Student: The target is a bacterial protein with a flavin reductase-like domain. Where does the binder sit on it?

Tutor: On a site made of loops, helices and strands. The binding verdicts here all come from predicted structures, and none has been measured.

Student: The target sequence is: MDGEIQAARREVSQPQQMPQLPGSPKELEGVEQALLALSYGVHVIGSRSSDGTLNAMLADWVMQVSFKPRLIAVAIENDARTLRFIRETNAFTVNLLHEKDGPEIARKVVMPSEGSKVRGRSEEAAAKVIDKLAEIPYGLHKSGCPVLDKGLGWIACQAEQFFPAGDHTIVVGRCVEGERLRPGEMLIERDLGWEYGG

The starting design, a 79-residue minibinder, is: SRRRLRELAEQLRRQLAELMQRIRGGGPPTREQFEEAIALFDQASEASSFHSDDSDDDSVTLRFLRRIFLRLLIWINNQ

Predicted starting complex, target first:
């Protein structure tokens, strides 16, 4: 009966699943309600593949975790392109979005220009590289990772450790360089929004 | 009113579930699906910002839906 077993049953690695939605609002448990109270800044993680392809990822699960050495932690979805790039080059940037122009930047990262790559496309479509940075002014750090020209500031990091954390991986990076670009406050997740139709 | 807020929360939940199902069951997400997710996120954000009473179940539900929309947008963008 089980003579020819499919590869999927042989513990083939599965991509991370789309976020889950509970069946009704009454299913929000006390833990879920408490987690809603956590506050996060909004960041863009810059990365570069070993072949020089650049990427930008919107991220809110970012925190400093050590003073000596200065370490920052970023929780990244297991199937994220950015995680793959960081594993290849051990480099990334943390670009802190500013409260004033951060929402515009976040929108461009999330919904890039025409020709955006969409998961599951054919091999021909997969050859098109989505340039999330096409409309976002940036420069390159000497690591090759993008640093946004605008924002509250940036931190260039060397990835030192990767910790499995359920459907995410925590990347711990050593802060090797950085700059505060302007006065003001960081964009926080509670205030994140995108202009609608207007 | 609380009735309108509840109806909005239920509507947004249904729209989110339908969007997620289309993405899961179909091919790669389309530009229109990205735009739909953004519009739903903005609707949830606007509704939740007008209600500061954290003991209101519908207000908590709207903030939860907003966060799920954000996770969905990040997940789609990470592919």
């Amino acid at each position: 009966m089980d003579g020819e077993i499919q590869a999927a049953r042989r513990e083939v690695s599965q991509p991370q699943q789309m976020p889950q939605l509970p069946g009704s609002p009454k299913e929000l448990e006390g833990v879920e309600q408490a987690l809603l109270a956590l506050s996060y800044g909004v960041h863009v993680i810059g990365s570069r593949s070993s072949d020089g392809t650049l990427n930008a990822m919107l991220a809110d699960w970012v925190m400093q975790v050590s003073f000596k050495p200065r370490l920052i932690a970023v929780a990244i979805e297991n199937d994220a392109r950015t995680l793959r790039f960081i594993r290849e080059t051990n480099a990334f940037t943390v670009n802190l979005l500013h409260e004033k122009d951060g929402p515009e930047i976040a929108r461009k990262v999330v919904m890039p220009s025409e020709g955006s790559k969409v998961r599951g496309r054919s091999e021909e479509a997969a050859a098109k590289v989505i340039d999330k940075l096409a409309e976002i002014p940036y420069g390159l750090h000497k690591s090759g990772c993008p640093v946004l020209d605008k924002g509250l500031g940036w931190i260039a990091c060397q990835a030192e450790q990767f910790f499995p954390a359920g459907d995410h991986t925590i990347v711990v990076g050593r802060c090797v360089e950085g700059e505060r670009l302007r006065p003001g406050e960081m964009l926080i997740e509670r205030d994140l929004g995108w202009e609608y139709g207007g | 009113s609380r009735r309108r807020l509840r109806e909005l929360a239920e509507q947004l939940r249904r729209q989110l579930a339908e969007l997620m199902q289309r993405i899961r069951g179909g091919g790669p997400p389309t530009r229109e699906q990205f735009e739909e997710a953004i519009a739903l996120f903005d609707q949830a954000s606007e509704a939740s910002s007008f209600h500061s009473d954290d003991s209101d179940d519908d207000s908590v539900t709207l903030r939860f839906l907003r966060r799920i929309f954000l996770r969905l947008l990040i997940w789609i963008n990470n592919q």

Each candidate alters the parent, the best binder so far. What does Arg66→Tyr/Leu72→Ser do?

Tutor: In the binder's third helix, Arg66 hydrogen-bonds to the target backbone at Glu189, Arg190 and Leu192, while Leu72 rests against target Met18. Computed binding goes down sharply, and no reliable placement emerges. Tyrosine probably cannot reproduce arginine's spread of hydrogen bonds, and serine offers little nonpolar surface; either could be responsible.

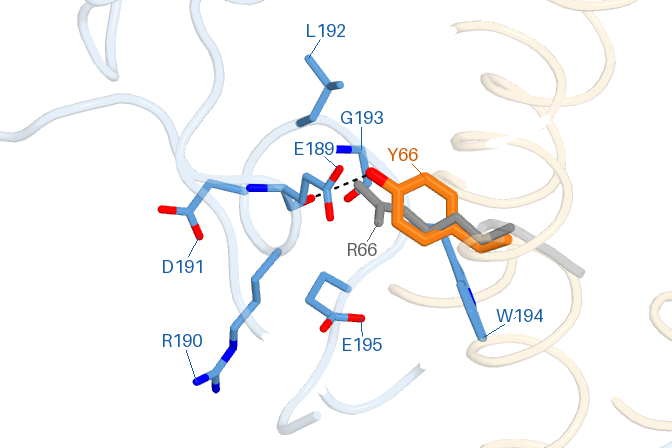
Arg66→Tyr near target Glu189, Arg190 and Leu192, with the old side chain gray, the new orange and target residues blue. These views use one predicted model apiece and draw its polar contacts as dashes; the text counts only contacts that most of the models share.

Student: And Leu72→Met/Asn77→Trp?

Tutor: Besides Leu72's contact with Met18, this alters Asn77, which ends the third helix and hydrogen-bonds to target Val109, Val110 and Lys132. The candidate is expected to be a much weaker binder. Its position is uncertain, but tryptophan may be too bulky for that spot.

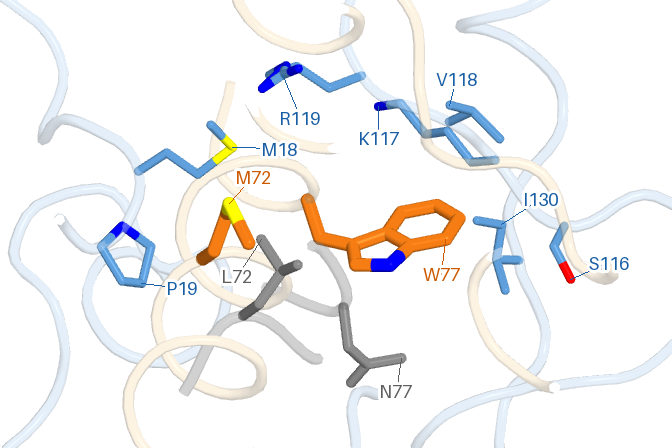
Asn77→Trp/Leu72→Met laid onto the parent's pose, with target Met18, Pro19 and Ser116 through Arg119.

Student: What about Arg13→Leu/Asp54→Pro?

Tutor: Arg13, in the first helix, hydrogen-bonds to the backbone of target Pro22 and Gly23; Asp54 sits in a loop with no lasting target contact. Computed binding goes down, with no dependable arrangement to inspect. Leucine cannot make those bonds, but proline might also distort the loop.

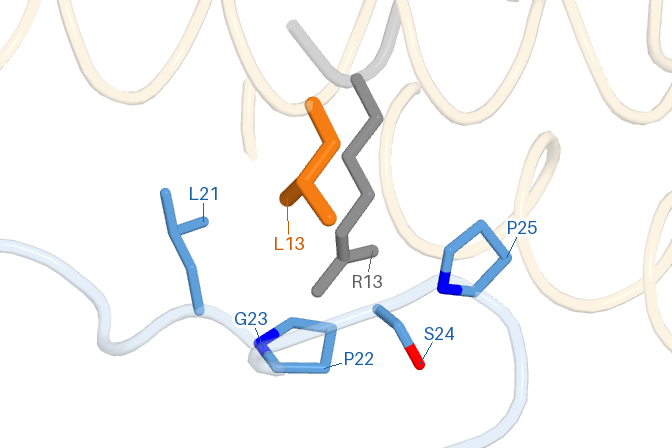
Arg13→Leu beside target Leu21 through Pro25.

Student: How does Ile38→Thr/Asn78→Asp fare?

Tutor: Ile38, in the second helix, touches target Met111 and Trp194. Asn78, in the tail, meets Met57 and Ala80 and hydrogen-bonds to Glu77. Computed binding goes up, making this the parent. The binder shifts, and Thr38 keeps only Met111. Asp78 hydrogen-bonds to Asn55, Arg81 and Thr82 and forms a salt bridge with Lys132, a polar network that plausibly explains the gain.

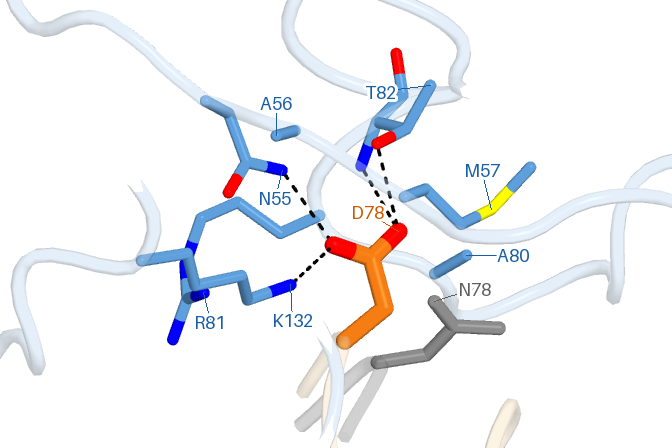
Asn78→Asp among target Asn55, Met57, Arg81, Thr82 and Lys132.

Student: What happens with Arg31→Leu/Phe50→Met?

Tutor: Both lie in the second helix, where Arg31 pairs with target Glu114 and Phe50 has no regular partner. Computed binding is essentially unchanged, so the parent stays. Leu31 touches Lys117 instead, and Met50 finds no partner, suggesting the salt bridge is dispensable.

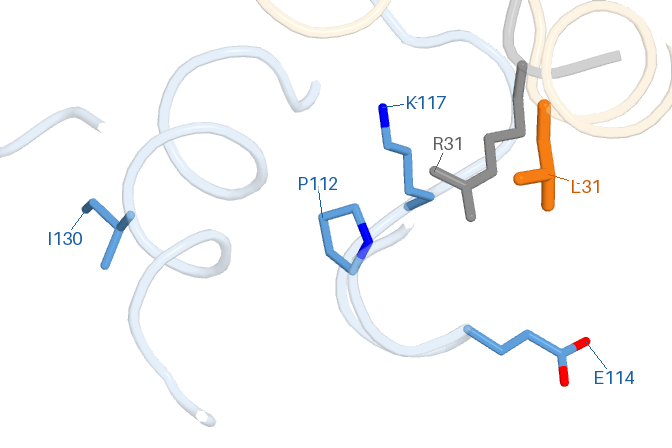
Arg31→Leu near target Glu114 and Lys117.

Student: And Glu46→Ile/Phe64→Leu/Arg67→Gln?

Tutor: Glu46 does not engage the target. In the third helix, Phe64 lies against target Pro22 and Leu28, while Arg67 bonds to the backbone of Leu35 and Leu38 and pairs with Glu189. This is expected to be a weaker binder. Ile46 stays free, Leu64 trades Pro22 for Leu36, and Gln67 hydrogen-bonds to Glu189. Losing the charge pairing and backbone bonds is a likely cost.

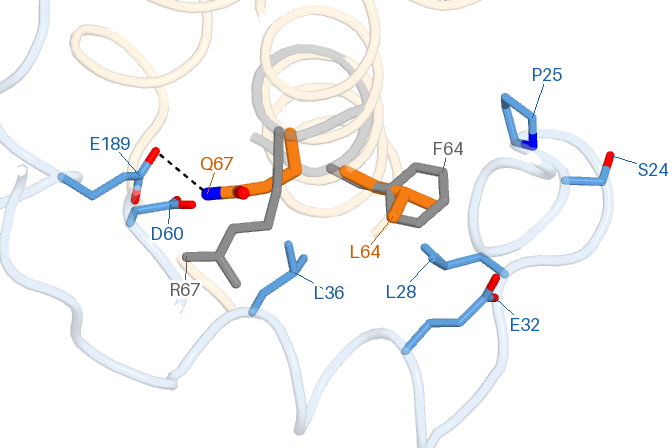
Phe64→Leu/Arg67→Gln with target Leu28, Leu36 and Glu189.

Student: What of Phe41→Glu/Phe64→His/Arg67→Ile?

Tutor: Phe41, in the second helix, leans on target Trp194; Phe64 and Arg67 have the partners just described. Computed binding goes down steeply, and the binder cannot be placed with confidence. The substitutions put polar groups against nonpolar surfaces and remove Glu189's positive partner, so all are suspects.

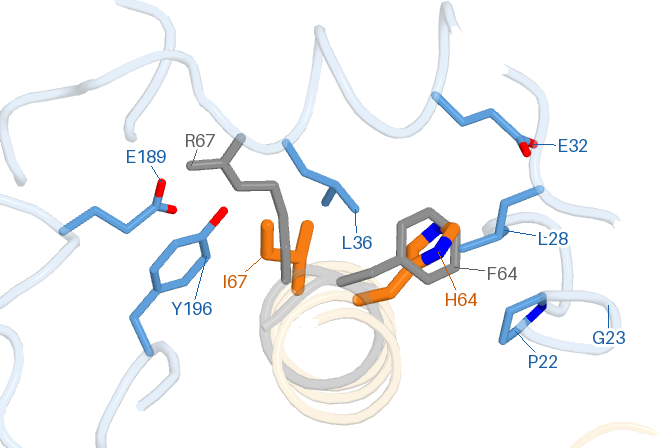
Phe64→His/Arg67→Ile with target Pro22, Leu28, Leu36 and Glu189.

Student: How about Ala17→Gly/Asp42→Glu/Glu46→Asp?

Tutor: Of these, only Asp42 in the second helix holds the target, hydrogen-bonding to Trp194. Computed binding stays about level, and the parent is retained. The binder moves, Gly17 grazes Leu21, and Asp46 remains unengaged. The longer Glu42 forms a salt bridge with Arg107, perhaps offsetting the lost Trp194 contact.

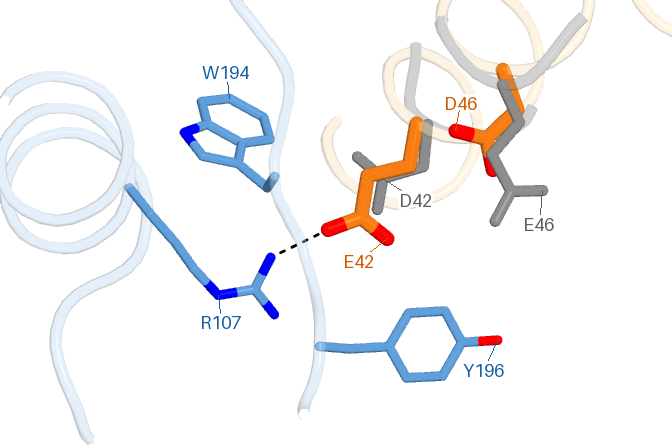
Asp42→Glu/Glu46→Asp near target Arg107, Trp194 and Tyr196.

Student: And Phe64→Ile/Gln79→Lys?

Tutor: Phe64 touches target Pro22 and Leu28, and the terminal Gln79 bonds through its backbone to Arg81. A weaker binder is expected. Lys79 keeps that bond, while Ile64 reaches Leu28 and Leu36 but not Pro22. Its branched shape may fit poorly, though lysine's charge near Arg81 could also hurt.

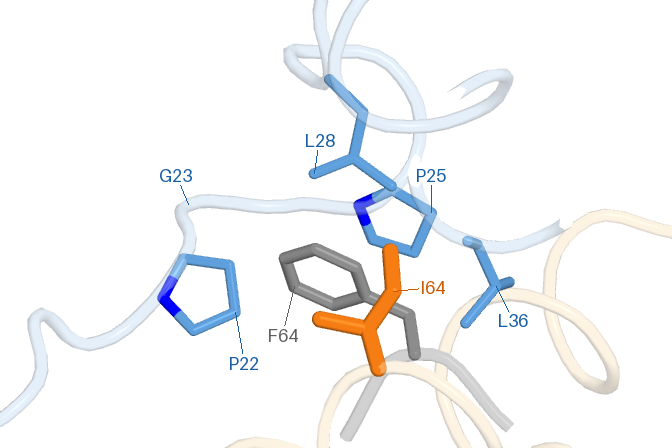
Phe64→Ile beside target Pro22, Leu28 and Leu36.

Student: What comes of Ala17→Ser/Pro28→Leu/Asn77→Ser?

Tutor: Ala17 has no firm partner, loop residue Pro28 touches target Gln16, and Asn77 now contacts Val110 and Lys132. Computed binding goes up, and these substitutions carry forward. In the adjusted complex, Ser17 brushes Leu21 and Leu28 of the binder is unengaged. Ser77 keeps its predecessor's partners, adds Val109 and hydrogen-bonds to Leu58's backbone. A smaller polar side chain may nestle better, though its effect is not isolated.

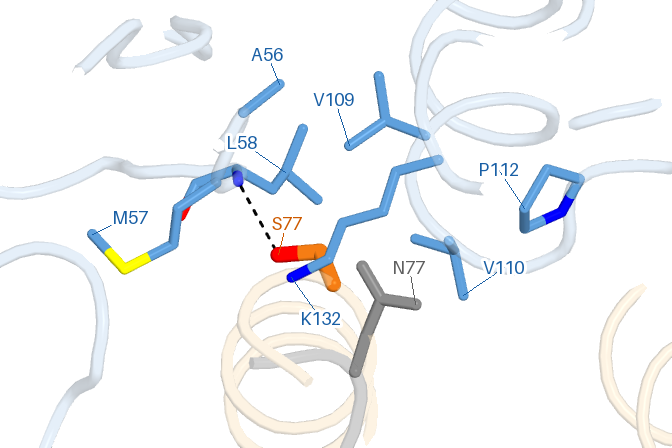
Asn77→Ser among target Leu58, Val109, Val110 and Lys132.

Student: And Arg66→Met/Arg67→Lys/Asp78→Leu?

Tutor: Arg66 now only skims target Glu189 and Arg190. Arg67 pairs with Glu189 and bonds to the backbone of Leu35, Leu36 and Leu38; Asp78 bonds to Asn55, Arg81 and Thr82. The result is expected to be a far weaker binder. Met66 disengages, and Lys67 keeps the salt bridge but loses Leu35. Leu78 touches Met57, Glu77 and Ala80 without hydrogen bonds, probably the largest loss.

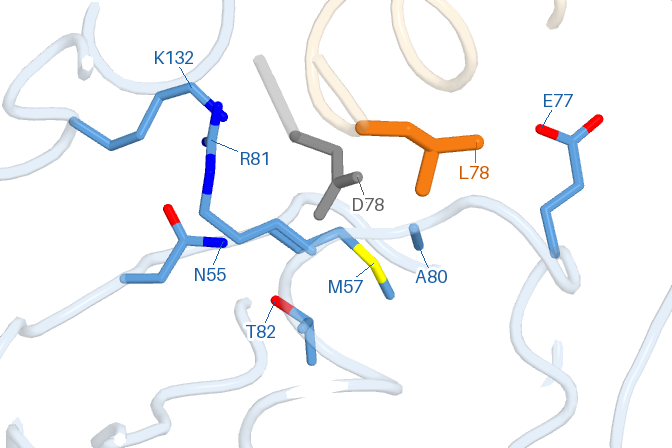
Asp78→Leu with target Asn55, Met57, Glu77, Ala80 and Thr82.

Student: What does Arg13→Ala/Phe64→Leu give?

Tutor: Arg13 bonds to the backbone of target Leu21 and Pro22, and Phe64 contacts Pro22, Leu28 and Leu36. Computed binding hardly moves, leaving the parent in place. Ala13 just reaches Leu21, while Leu64 preserves phenylalanine's partners. Apparently neither the arginine nor the ring is essential here.

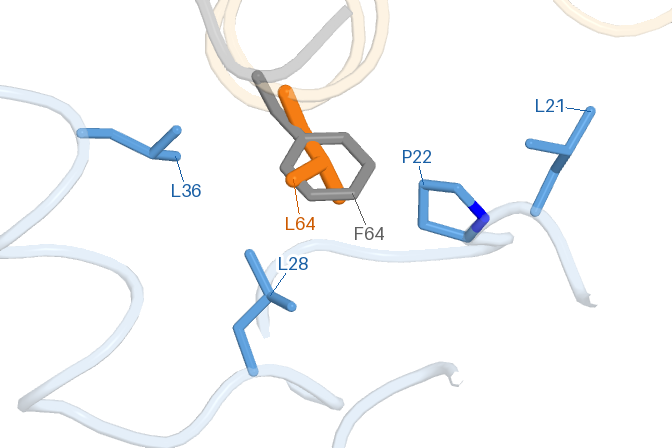
Phe64→Leu with target Leu21, Pro22, Leu28 and Leu36.

Student: And Arg13→Gly/Leu72→His?

Tutor: Arg13 holds that same loop, and Leu72 rests on target Met18. Computed binding goes down. The binder shifts, and neither new residue maintains a contact. Since alanine is tolerated at 13, I suspect glycine's loosening of the helix or the loss of leucine's fit against Met18.

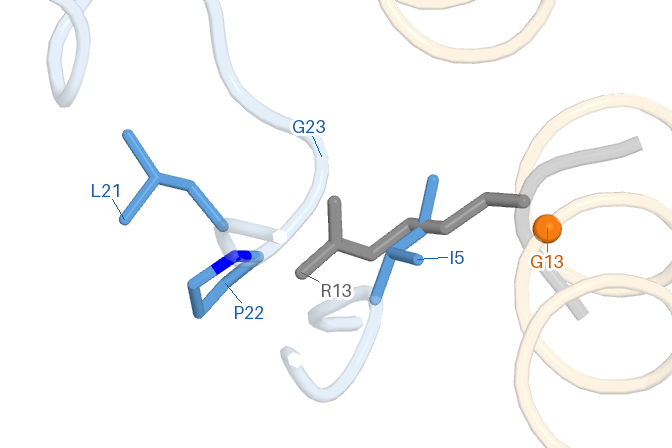
Arg13→Gly near target Leu21, Pro22 and Gly23.

Student: What about Arg13→Gln/Ile23→Lys/Pro29→Thr?

Tutor: Alongside Arg13's loop bonds, Ile23 in the first helix grazes target Gln14, and loop residue Pro29 touches Met111. This candidate is expected to be a much weaker binder. Gln13 still bonds to Pro22, but Lys23 and Thr29 lose contact, and the repositioned second helix gives up bonds to Pro112 and Trp194. Isoleucine and proline may help shape the binder itself.

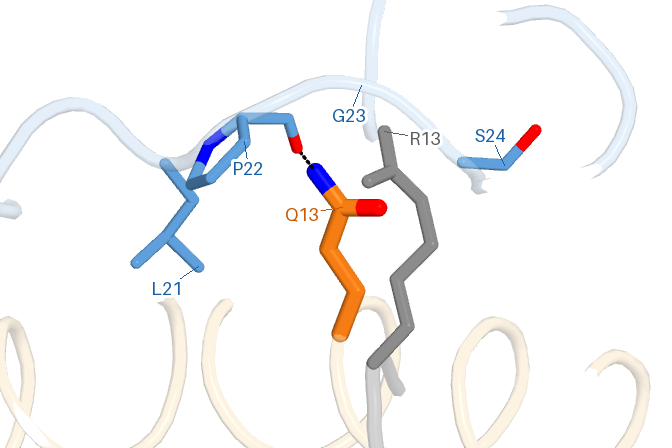
Arg13→Gln near target Leu21 through Ser24, with the old binder laid onto the new pose.

Student: And Thr38→Met/Trp75→Tyr?

Tutor: Thr38 now touches target Trp194, while Trp75, in the third helix, has only glancing contact with Val12 and Glu77. A stronger binder is expected, and it becomes the parent. With the binder resettled, Met38 spans Arg107, Val110, Met111 and Trp194, and Tyr75 sits against Met18 and Glu77. Both seem to fill their surroundings better.

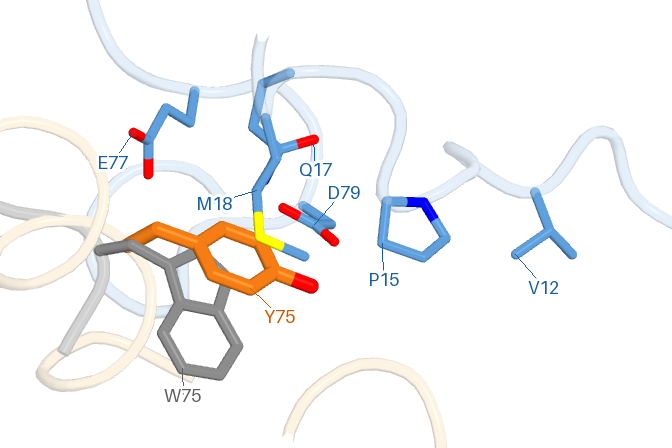
Trp75→Tyr near target Val12, Met18 and Glu77.

Student: How does Phe41→Val/Phe64→Met turn out?

Tutor: Phe41 contacts target Leu192 and Trp194; Phe64 contacts Pro22, Leu28 and Leu36. Computed binding goes up, and both substitutions are kept. Val41 retains only Trp194, Met64 retains phenylalanine's partners, and binder Glu35 gains a salt bridge with target Arg107. Less bulk may ease the fit, but the contacts do not clearly explain the gain.

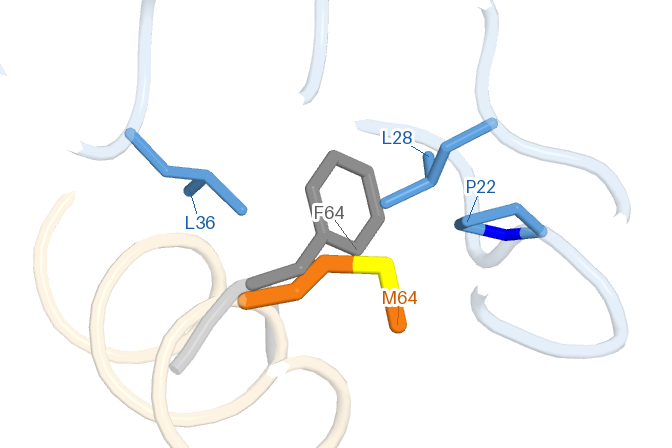
Phe64→Met against target Pro22, Leu28 and Leu36.

Student: Which design is best overall?

Tutor: That last candidate, expected to be a far stronger binder than the start. It carries Ser17, Leu28, Met38, Val41, Met64, Tyr75, Ser77 and Asp78.

Its sequence is: SRRRLRELAEQLRRQLSELMQRIRGGGLPTREQFEEAMALVDQASEASSFHSDDSDDDSVTLRMLRRIFLRLLIYISDQ

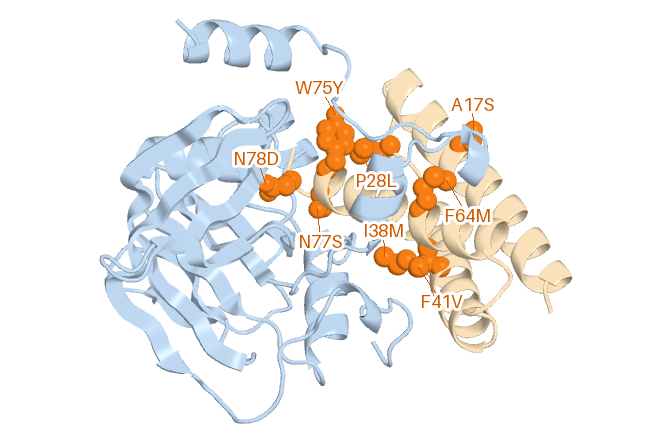
The final complex, with the target pale blue, the binder pale orange and side chains differing from the start as orange spheres.

Student: So what does this target want from a binder?

Tutor: The predictions favor nonpolar coverage flanked by polar anchors. Binder Met38 and Val41 cover target Trp194, while Leu72 and Tyr75 meet Met18. Position 64 suits a nonpolar side chain, such as methionine, that reaches Pro22 as well as Leu28 and Leu36. Arginines at 66 and 67 bond to target backbone, with Arg67 also pairing with Glu189. Near the tail, small polar Ser77 sits by Val110, and acidic Asp78 links Asn55, Thr82 and Lys132.

The predictions discourage replacing either arginine or Leu72, and disfavor bulk at 77, a nonpolar residue at 78, and polar groups at 41 or 64. Because every candidate combines substitutions, these preferences for individual positions remain inferences.